Side-chain preferences of a minibinder against carbon monoxide dehydrogenase

The target is a bacterial carbon monoxide dehydrogenase, represented by a sequence that may be only one domain of it. Its site combines a helical surface with neighbouring strand and loop residues.

Target sequence: MIIEGKFNIKDVPIQKVWDTMLKADTLAAVVPGAEKIVAVDDKTYDCLVKQSVGPISVKLQFQMVLTEKRPPNYIKAEGKGEALGKMGTFNVVLEVNMKEVTPKDIEVSYVTDANIVGKLATFGERIMRAKAKTIGEEITKNLQAKLSAAK

Starting minibinder, 94 residues: DRRIEIIREIIADLEILLKRPLTKEEQEKLLNKFDEVISITKDEKTKEHISLAKGLTAFLFSDPEEDTEELVKYVVRYAIKELKKAIAQIRRNN

A model of the two together, with the target as the first chain:
């Protein structure tokens, strides 16, 4: 299942976006439902994230590993984990590209390839795609707000 | 409207689930009704309501021994509410 998106970050230079978005504290603040995001090393994050589909609440426990970094323009990350309570397993490959439109107008594009197995997958691709898109939009909004407040 | 007719049949089947578990045959027939109405629905917002209700219903069928009676009732009532929103959306578009 492929999800992609594109957004702009305003009034912030690309190096600041790069440095800020990789911090575990930033990720914990911008990822909706994040209960724990901890950097294990310079490439690896342990994550616990709560999400819901209608009335069903699910905790996702996973590890994200940065497999490629080309500062300040490109990140590739791979995630693998489970939905707690025997709700399933998943893996994800994320690619993020950043480029300057101007020195303080940064275009961020991402491509996510997610694979979901088990009870969680019974919601179907349409529902899971819609959920993933909503999460991406919330991350975008929260990241811009975080970067604007840190002037 | 054929979409509203199918949705009302689905609601009736879900109301049975509030009282007793469905057989595997009944489960399959119910999921087929969801697929039928989704296939003839073009409006994305209406389809989202129906698809969420289907996803919740399929979720309950995938491992029914893990589901408490309270959870089943809550999820079924939520799915019915979404289907009523779908009917309302169809009527707004007509």
């Amino acid at each position: 299942m492929i999800i992609e998106g594109k957004f702009n970050i305003k009034d912030v230079p690309i190096q600041k976006v790069w440095d800020t978005m990789l911090k575990a504290d930033t990720l914990a603040a911008v990822v909706p439902g994040a209960e724990k995001i901890v950097a294990v090393d310079d490439k690896t994050y342990d994550c616990l994230v709560k999400q819901s589909v209608g009335p069903i609440s699910v905790k996702l426990q996973f590890q994200m590993v940065l497999t490629e970094k080309r500062p300040p323009n490109y990140i590739k990350a791979e995630g693998k984990g489970e939905a707690l309570g025997k709700m399933g397993t998943f893996n994800v490959v994320l690619e993020v590209n950043m480029k300057e439109v101007t020195p303080k107008d940064i275009e961020v594009s991402y491509v996510t390839d997610a694979n979901i197995v088990g009870k969680l997958a019974t919601f179907g691709e349409r529902i899971m795609r819609a959920k993933a898109k909503t999460i991406g939009e919330e991350i975008t909004k929260n990241l811009q707000a975080k970067l604007s407040a840190a002037k | 409207d054929r979409r509203i007719e199918i949705i009302r049949e689905i609601i009736a089947d879900l109301e049975i689930l509030l009282k007793r578990p469905l057989t595997k045959e009944e489960q399959e027939k119910l999921l087929n009704k969801f697929d039928e109405v989704i296939s003839i629905t073009k409006d994305e917002k209406t389809k989202e309501h129906i698809s969420l209700a289907k996803g919740l219903t399929a979720f309950l069928f995938s491992d029914p021994e893990e589901d408490t009676e309270e959870l089943v009732k809550y999820v079924v009532r939520y799915a019915i509410k979404e289907l009523k929103k779908a009917i309302a959306q169809i009527r707004r578009n007509n």

All structures here are generated by a model, and the effects on binding are predicted from them, not measured.

The target's helical surface presents Lys119, Thr122, Phe123, Arg126 and Ile127, with Gly54, Pro55, Ile56 and Met87 nearby. The binder meets them with its third and fourth helices and the connecting loop. Each design is compared with the template, the best design so far, which is initially the starting sequence.

The first design changes lysine 47 to glutamine and glutamate 48 to histidine, and is a far poorer predicted binder. In the template's third helix, Lys47 lies against the like-charged target Arg126, while Glu48 grazes target Arg126 and Ile127. The variant cannot be placed reliably, and neither substitution can be blamed individually.

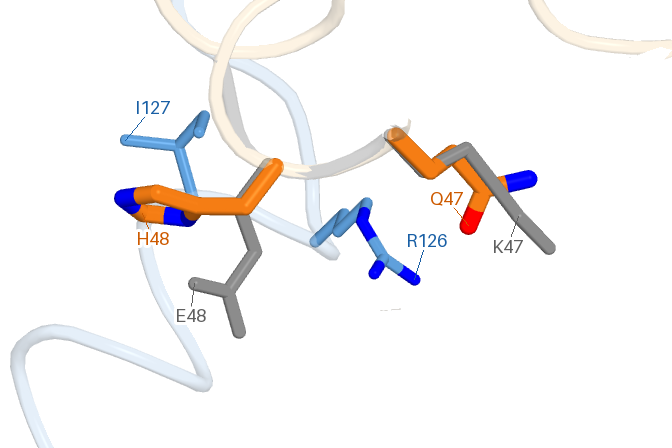
Lysine 47 to glutamine and glutamate 48 to histidine on the template's pose, with old side chains gray, new ones orange and target Arg126 and Ile127 blue. In every panel, a dashed line is a polar contact in that particular model; the text follows the consensus of the predictions, so the two can differ.

Changing tyrosine 78 to lysine, in the fourth helix, is predicted to be very harmful. The tyrosine rests on target Gly54 and Pro55, whereas the variant has no dependable pose. A flexible, charged chain is probably a poor replacement for a flat ring against this loop.

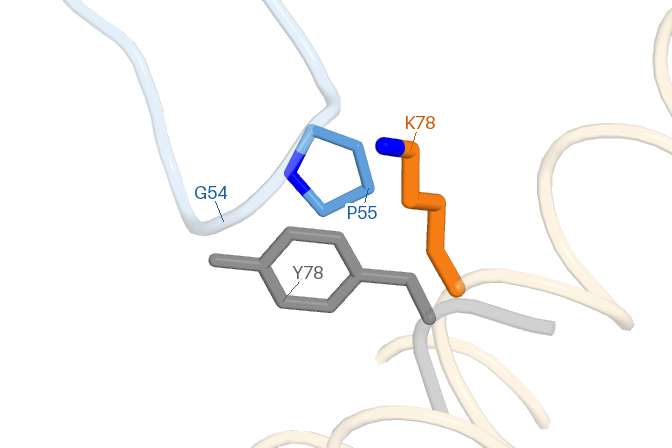
Tyrosine 78 to lysine beside target Gly54 and Pro55.

With glycine 55 to threonine, in the third helix, predicted affinity falls steeply. The glycine only brushes target Thr122 and Phe123, but there may be little room for a branched side chain here. The variant's placement is too uncertain to confirm this.

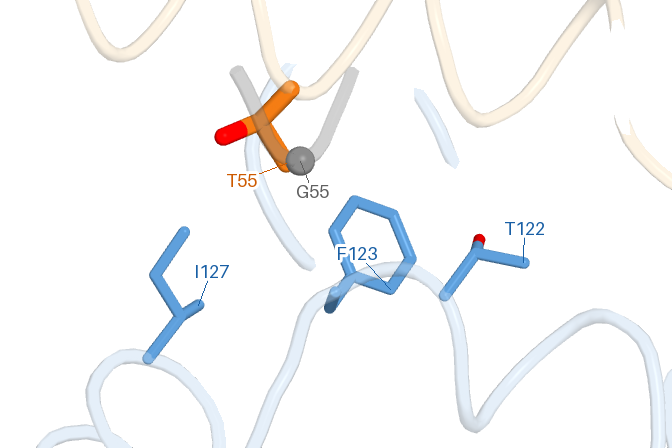
Glycine 55 to threonine near target Thr122, Phe123 and Ile127.

Tyrosine 78 to asparagine gives a poorer predicted binder. The smaller, polar residue still meets target Pro55 but loses Gly54. Binder Leu52 and Leu56 gain contacts with target Gly54 and Ile56 respectively, apparently without making up for the ring.

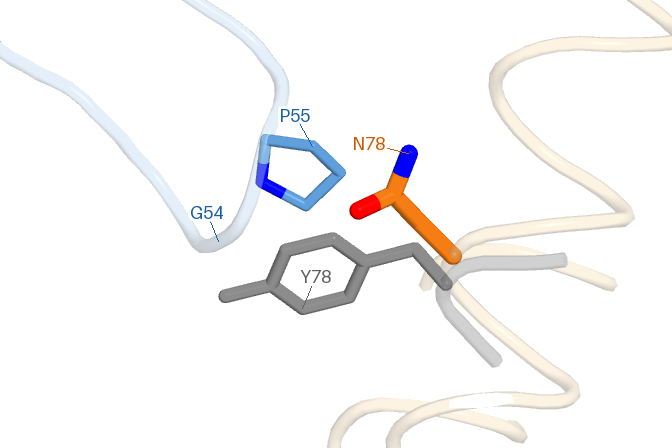
Tyrosine 78 to asparagine with target Gly54 and Pro55.

In the connecting loop, aspartate 63 to tryptophan is predicted to be harmless but no real help, and is not kept. The aspartate scarcely reaches target Lys119, while the tryptophan lies against both Lys119 and Met87. Binder Ser51 gains a hydrogen bond to target Arg126, but binder Leu56 leaves target Phe123, so gains and losses may cancel.

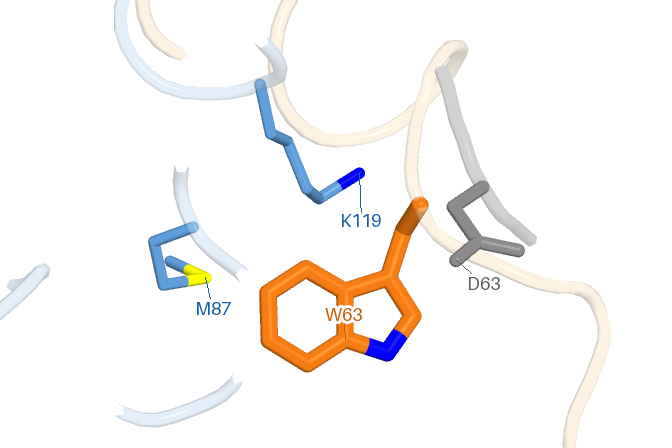
Aspartate 63 to tryptophan near target Met87 and Lys119.

Changing glutamate 48 to leucine raises predicted affinity, and this design becomes the template. Where the glutamate made only marginal contact, the leucine packs against target Arg126, as binder Ser51 now does too. Arginine has a hydrocarbon stem beneath its charged tip, and covering it may be worth more than a loosely placed opposite charge.

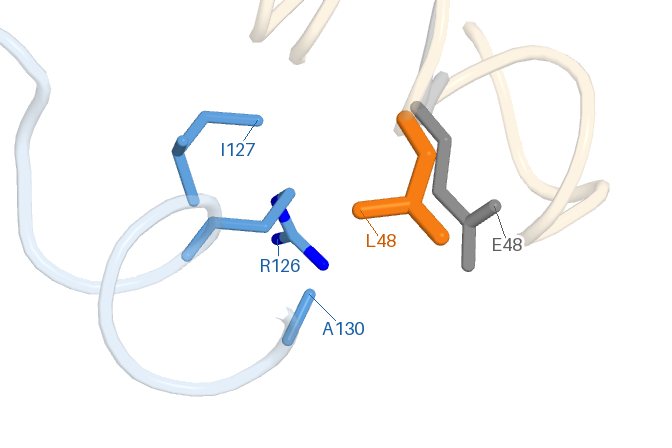
Glutamate 48 to leucine with target Arg126, Ile127 and Ala130.

On the Leu48 template, tyrosine 78 to isoleucine yields a much poorer predicted binder. No reliable pose shows what replaces the ring's contacts with target Gly54 and Pro55, but the result suggests that nonpolar character alone is insufficient.

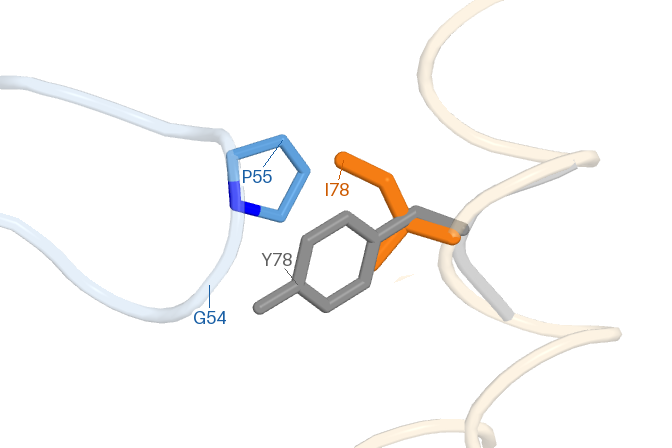
Tyrosine 78 to isoleucine, overlaid on the template's pose, by target Gly54 and Pro55.

The substitution of leucine 52 to glutamate, in the third helix, is predicted to be severely harmful. The leucine sits against target Ile127, whereas the glutamate merely skims Ile127 and Gly54. The likely cost is lost hydrophobic packing, together with a charge placed beside a nonpolar surface.

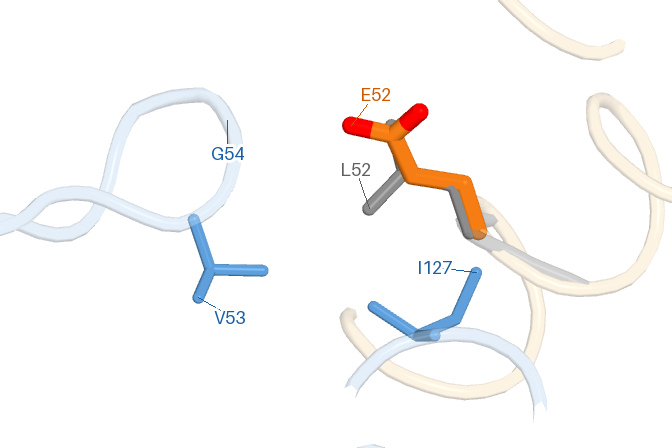
Leucine 52 to glutamate near target Val53, Gly54 and Ile127.

For tyrosine 78 to leucine, predicted affinity falls sharply. As with isoleucine, the complex cannot be modelled with confidence. Neither aliphatic shape seems able to stand in for the ring over target Gly54 and Pro55.

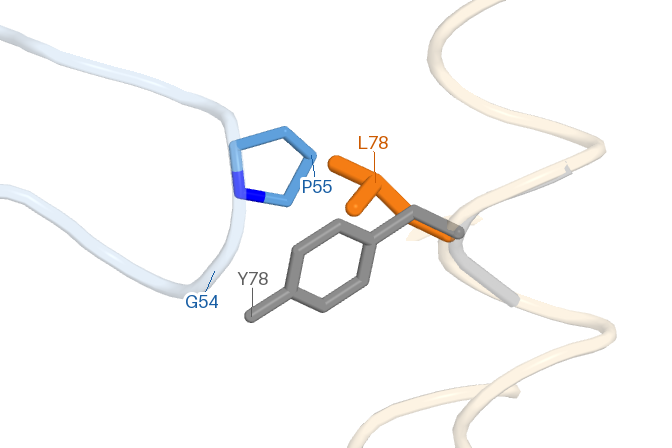
Tyrosine 78 to leucine, drawn on the template's pose, with target Gly54 and Pro55.

A design combining leucine 52 to serine with leucine 71 to phenylalanine is a poorer predicted binder. Ser52 keeps little of the leucine's contact with target Ile127, while Phe71, in the fourth helix, settles against target Ile56, which Leu71 hardly reached. Binder Phe59 also loses a backbone hydrogen bond to target Lys119. Lost packing at position 52 is a plausible cause, but the two effects cannot be separated.

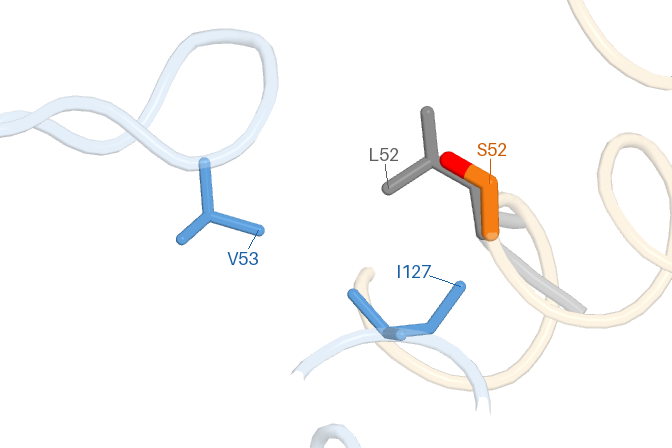
Leucine 52 to serine beside target Val53 and Ile127.

Taking leucine 48 to arginine is predicted to be very harmful. The substitution puts a positive charge where the leucine lay against target Arg126. Repulsion is a reasonable inference, although there is no trustworthy pose in which to check it.

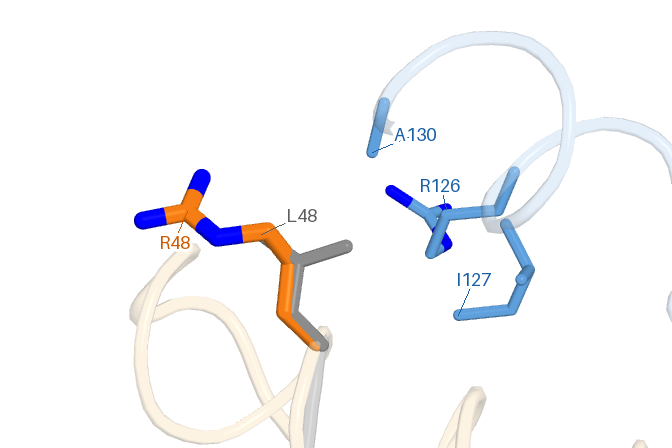
Leucine 48 to arginine on the template's pose, with target Arg126, Ile127 and Ala130.

With lysine 47 to leucine and aspartate 63 to tyrosine together, predicted affinity rises greatly, and both enter the template. Leu47 preserves the packing against target Arg126 without the lysine's like charge. Tyr63 only grazes target Lys119, with which Asp63 made a backbone hydrogen bond in the preceding template. Elsewhere, binder Leu52 reaches target Phe123, and target Thr122 gains a backbone hydrogen bond with binder Gly55 and packing from binder Ala58. Relief of repulsion may let the helix seat more closely, but neither substitution is tested alone.

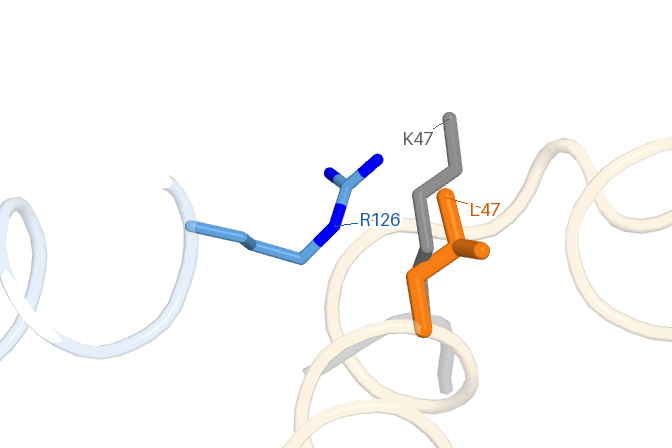
Lysine 47 to leucine beside target Arg126.

Leucine 56 to glutamate, in the third helix, makes a far poorer predicted binder. Both side chains lie against target Pro55 and Phe123, and binder Val75 even gains contact with that proline, so the contacts alone do not explain the fall. Stripping water from a carboxylate between nonpolar rings is probably costly.

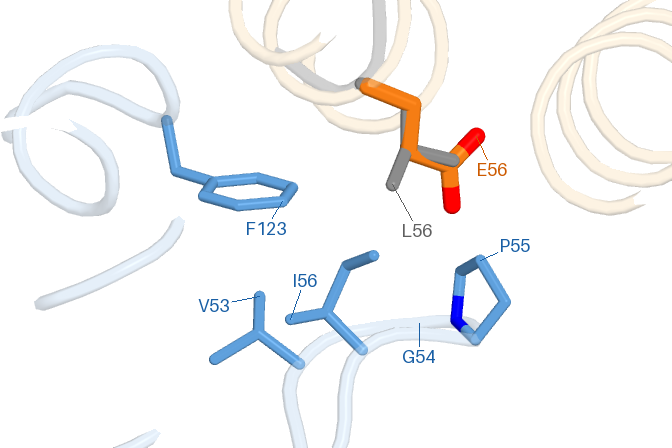
Leucine 56 to glutamate among target Val53, Gly54, Pro55, Ile56 and Phe123.

Changing glycine 55 to histidine is predicted to be strongly harmful. In place of the glycine's backbone hydrogen bond to target Thr122, the histidine hydrogen-bonds to the target backbone at Thr122 and Gly124 and touches Phe123, Gly124 and Ile127. Binder Tyr63 also gains packing against target Lys119. However, binder Leu52 loses target Phe123, and binder Ala58 and Phe59 lose their packing and backbone hydrogen bond, respectively, with target Thr122. Together with the threonine result, this suggests that bulk here displaces neighbouring contacts.

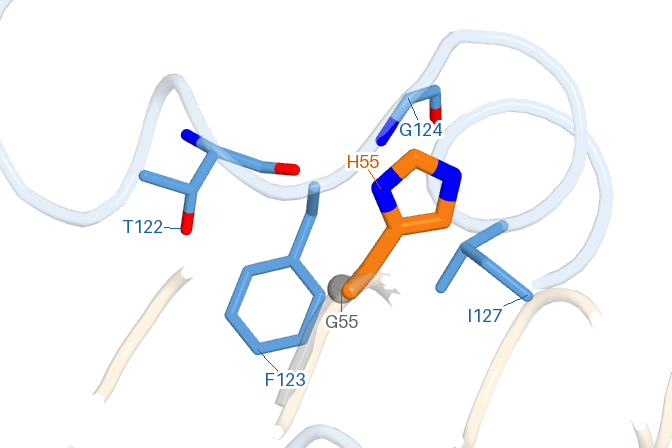
Glycine 55 to histidine with target Thr122, Phe123, Gly124 and Ile127.

The loop substitution of serine 62 to valine gives a better predicted binder and is carried into the template. Valine retains the serine's backbone hydrogen bond to target Lys119 and adds packing against Lys119 and Thr122. Its methyl groups plausibly suit the lysine's stem and the threonine's own methyl.

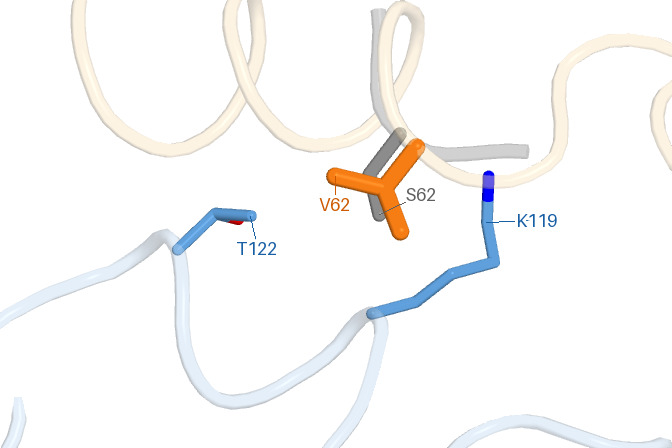
Serine 62 to valine near target Lys119 and Thr122.

Tyrosine 78 to phenylalanine is predicted to be harmless, with no clear gain, so the template keeps tyrosine. Both rings cover target Gly54 and Pro55. Given the other replacements here, the aromatic face appears to matter and the hydroxyl to be dispensable.

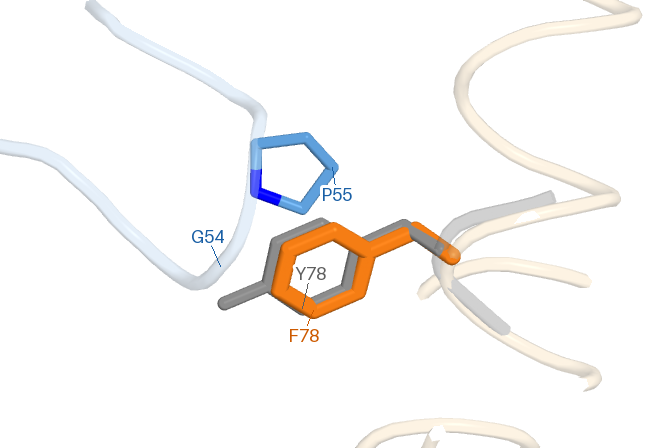
Tyrosine 78 to phenylalanine beside target Gly54 and Pro55.

On changing leucine 52 to valine, predicted affinity falls a long way. The leucine spans target Phe123 and Ile127, but valine reaches only Ile127, and the packing of binder Ser51 shifts from target Ile127 to Arg126. This position seems to need length as well as hydrophobicity.

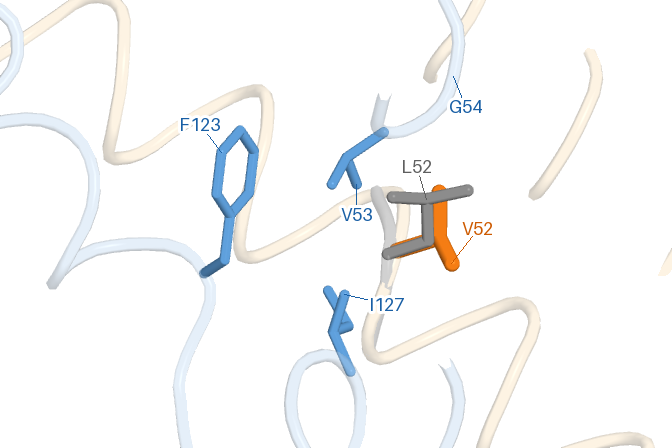
Leucine 52 to valine with target Val53, Gly54, Phe123 and Ile127.

The best design overall combines lysine 47 to leucine, glutamate 48 to leucine, serine 62 to valine and aspartate 63 to tyrosine. It is a far better predicted binder than the start, and its interface is modelled with confidence.

Final sequence: DRRIEIIREIIADLEILLKRPLTKEEQEKLLNKFDEVISITKDEKTLLHISLAKGLTAFLFVYPEEDTEELVKYVVRYAIKELKKAIAQIRRNN

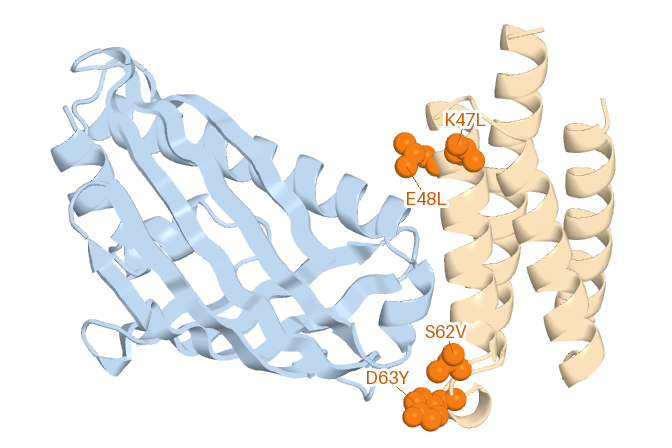
The final complex, with the target pale blue, the binder pale orange and side chains that differ from the start as orange spheres.

Against this target, the predictions favor a largely nonpolar binder face, even beside charged target residues. Around target Arg126 they favor leucine at binder position 48 and, on the evidence of a paired substitution, at 47, while binder Glu44 supplies a salt bridge and Ser51 a hydrogen bond. Beside target Lys119 and Thr122 they favor valine at binder position 62, with binder Asp67 pairing with the lysine's charge. An aromatic residue at 63 has no demonstrated benefit of its own.

At the centre, the favored binder has leucines at 52 and 56 against target Phe123, glycine at 55, and tyrosine or phenylalanine at 78 over target Gly54 and Pro55. Binder Phe59 bridges target Ile56, Met87, Lys119 and Phe123, although, like binder Glu44, Ser51 and Asp67, it is never varied. The predictions argue against positive charge beside target Arg126 and, in the binder, against carboxylates at 52 or 56, shorter side chains at 52, bulk at 55 and loss of the ring at 78.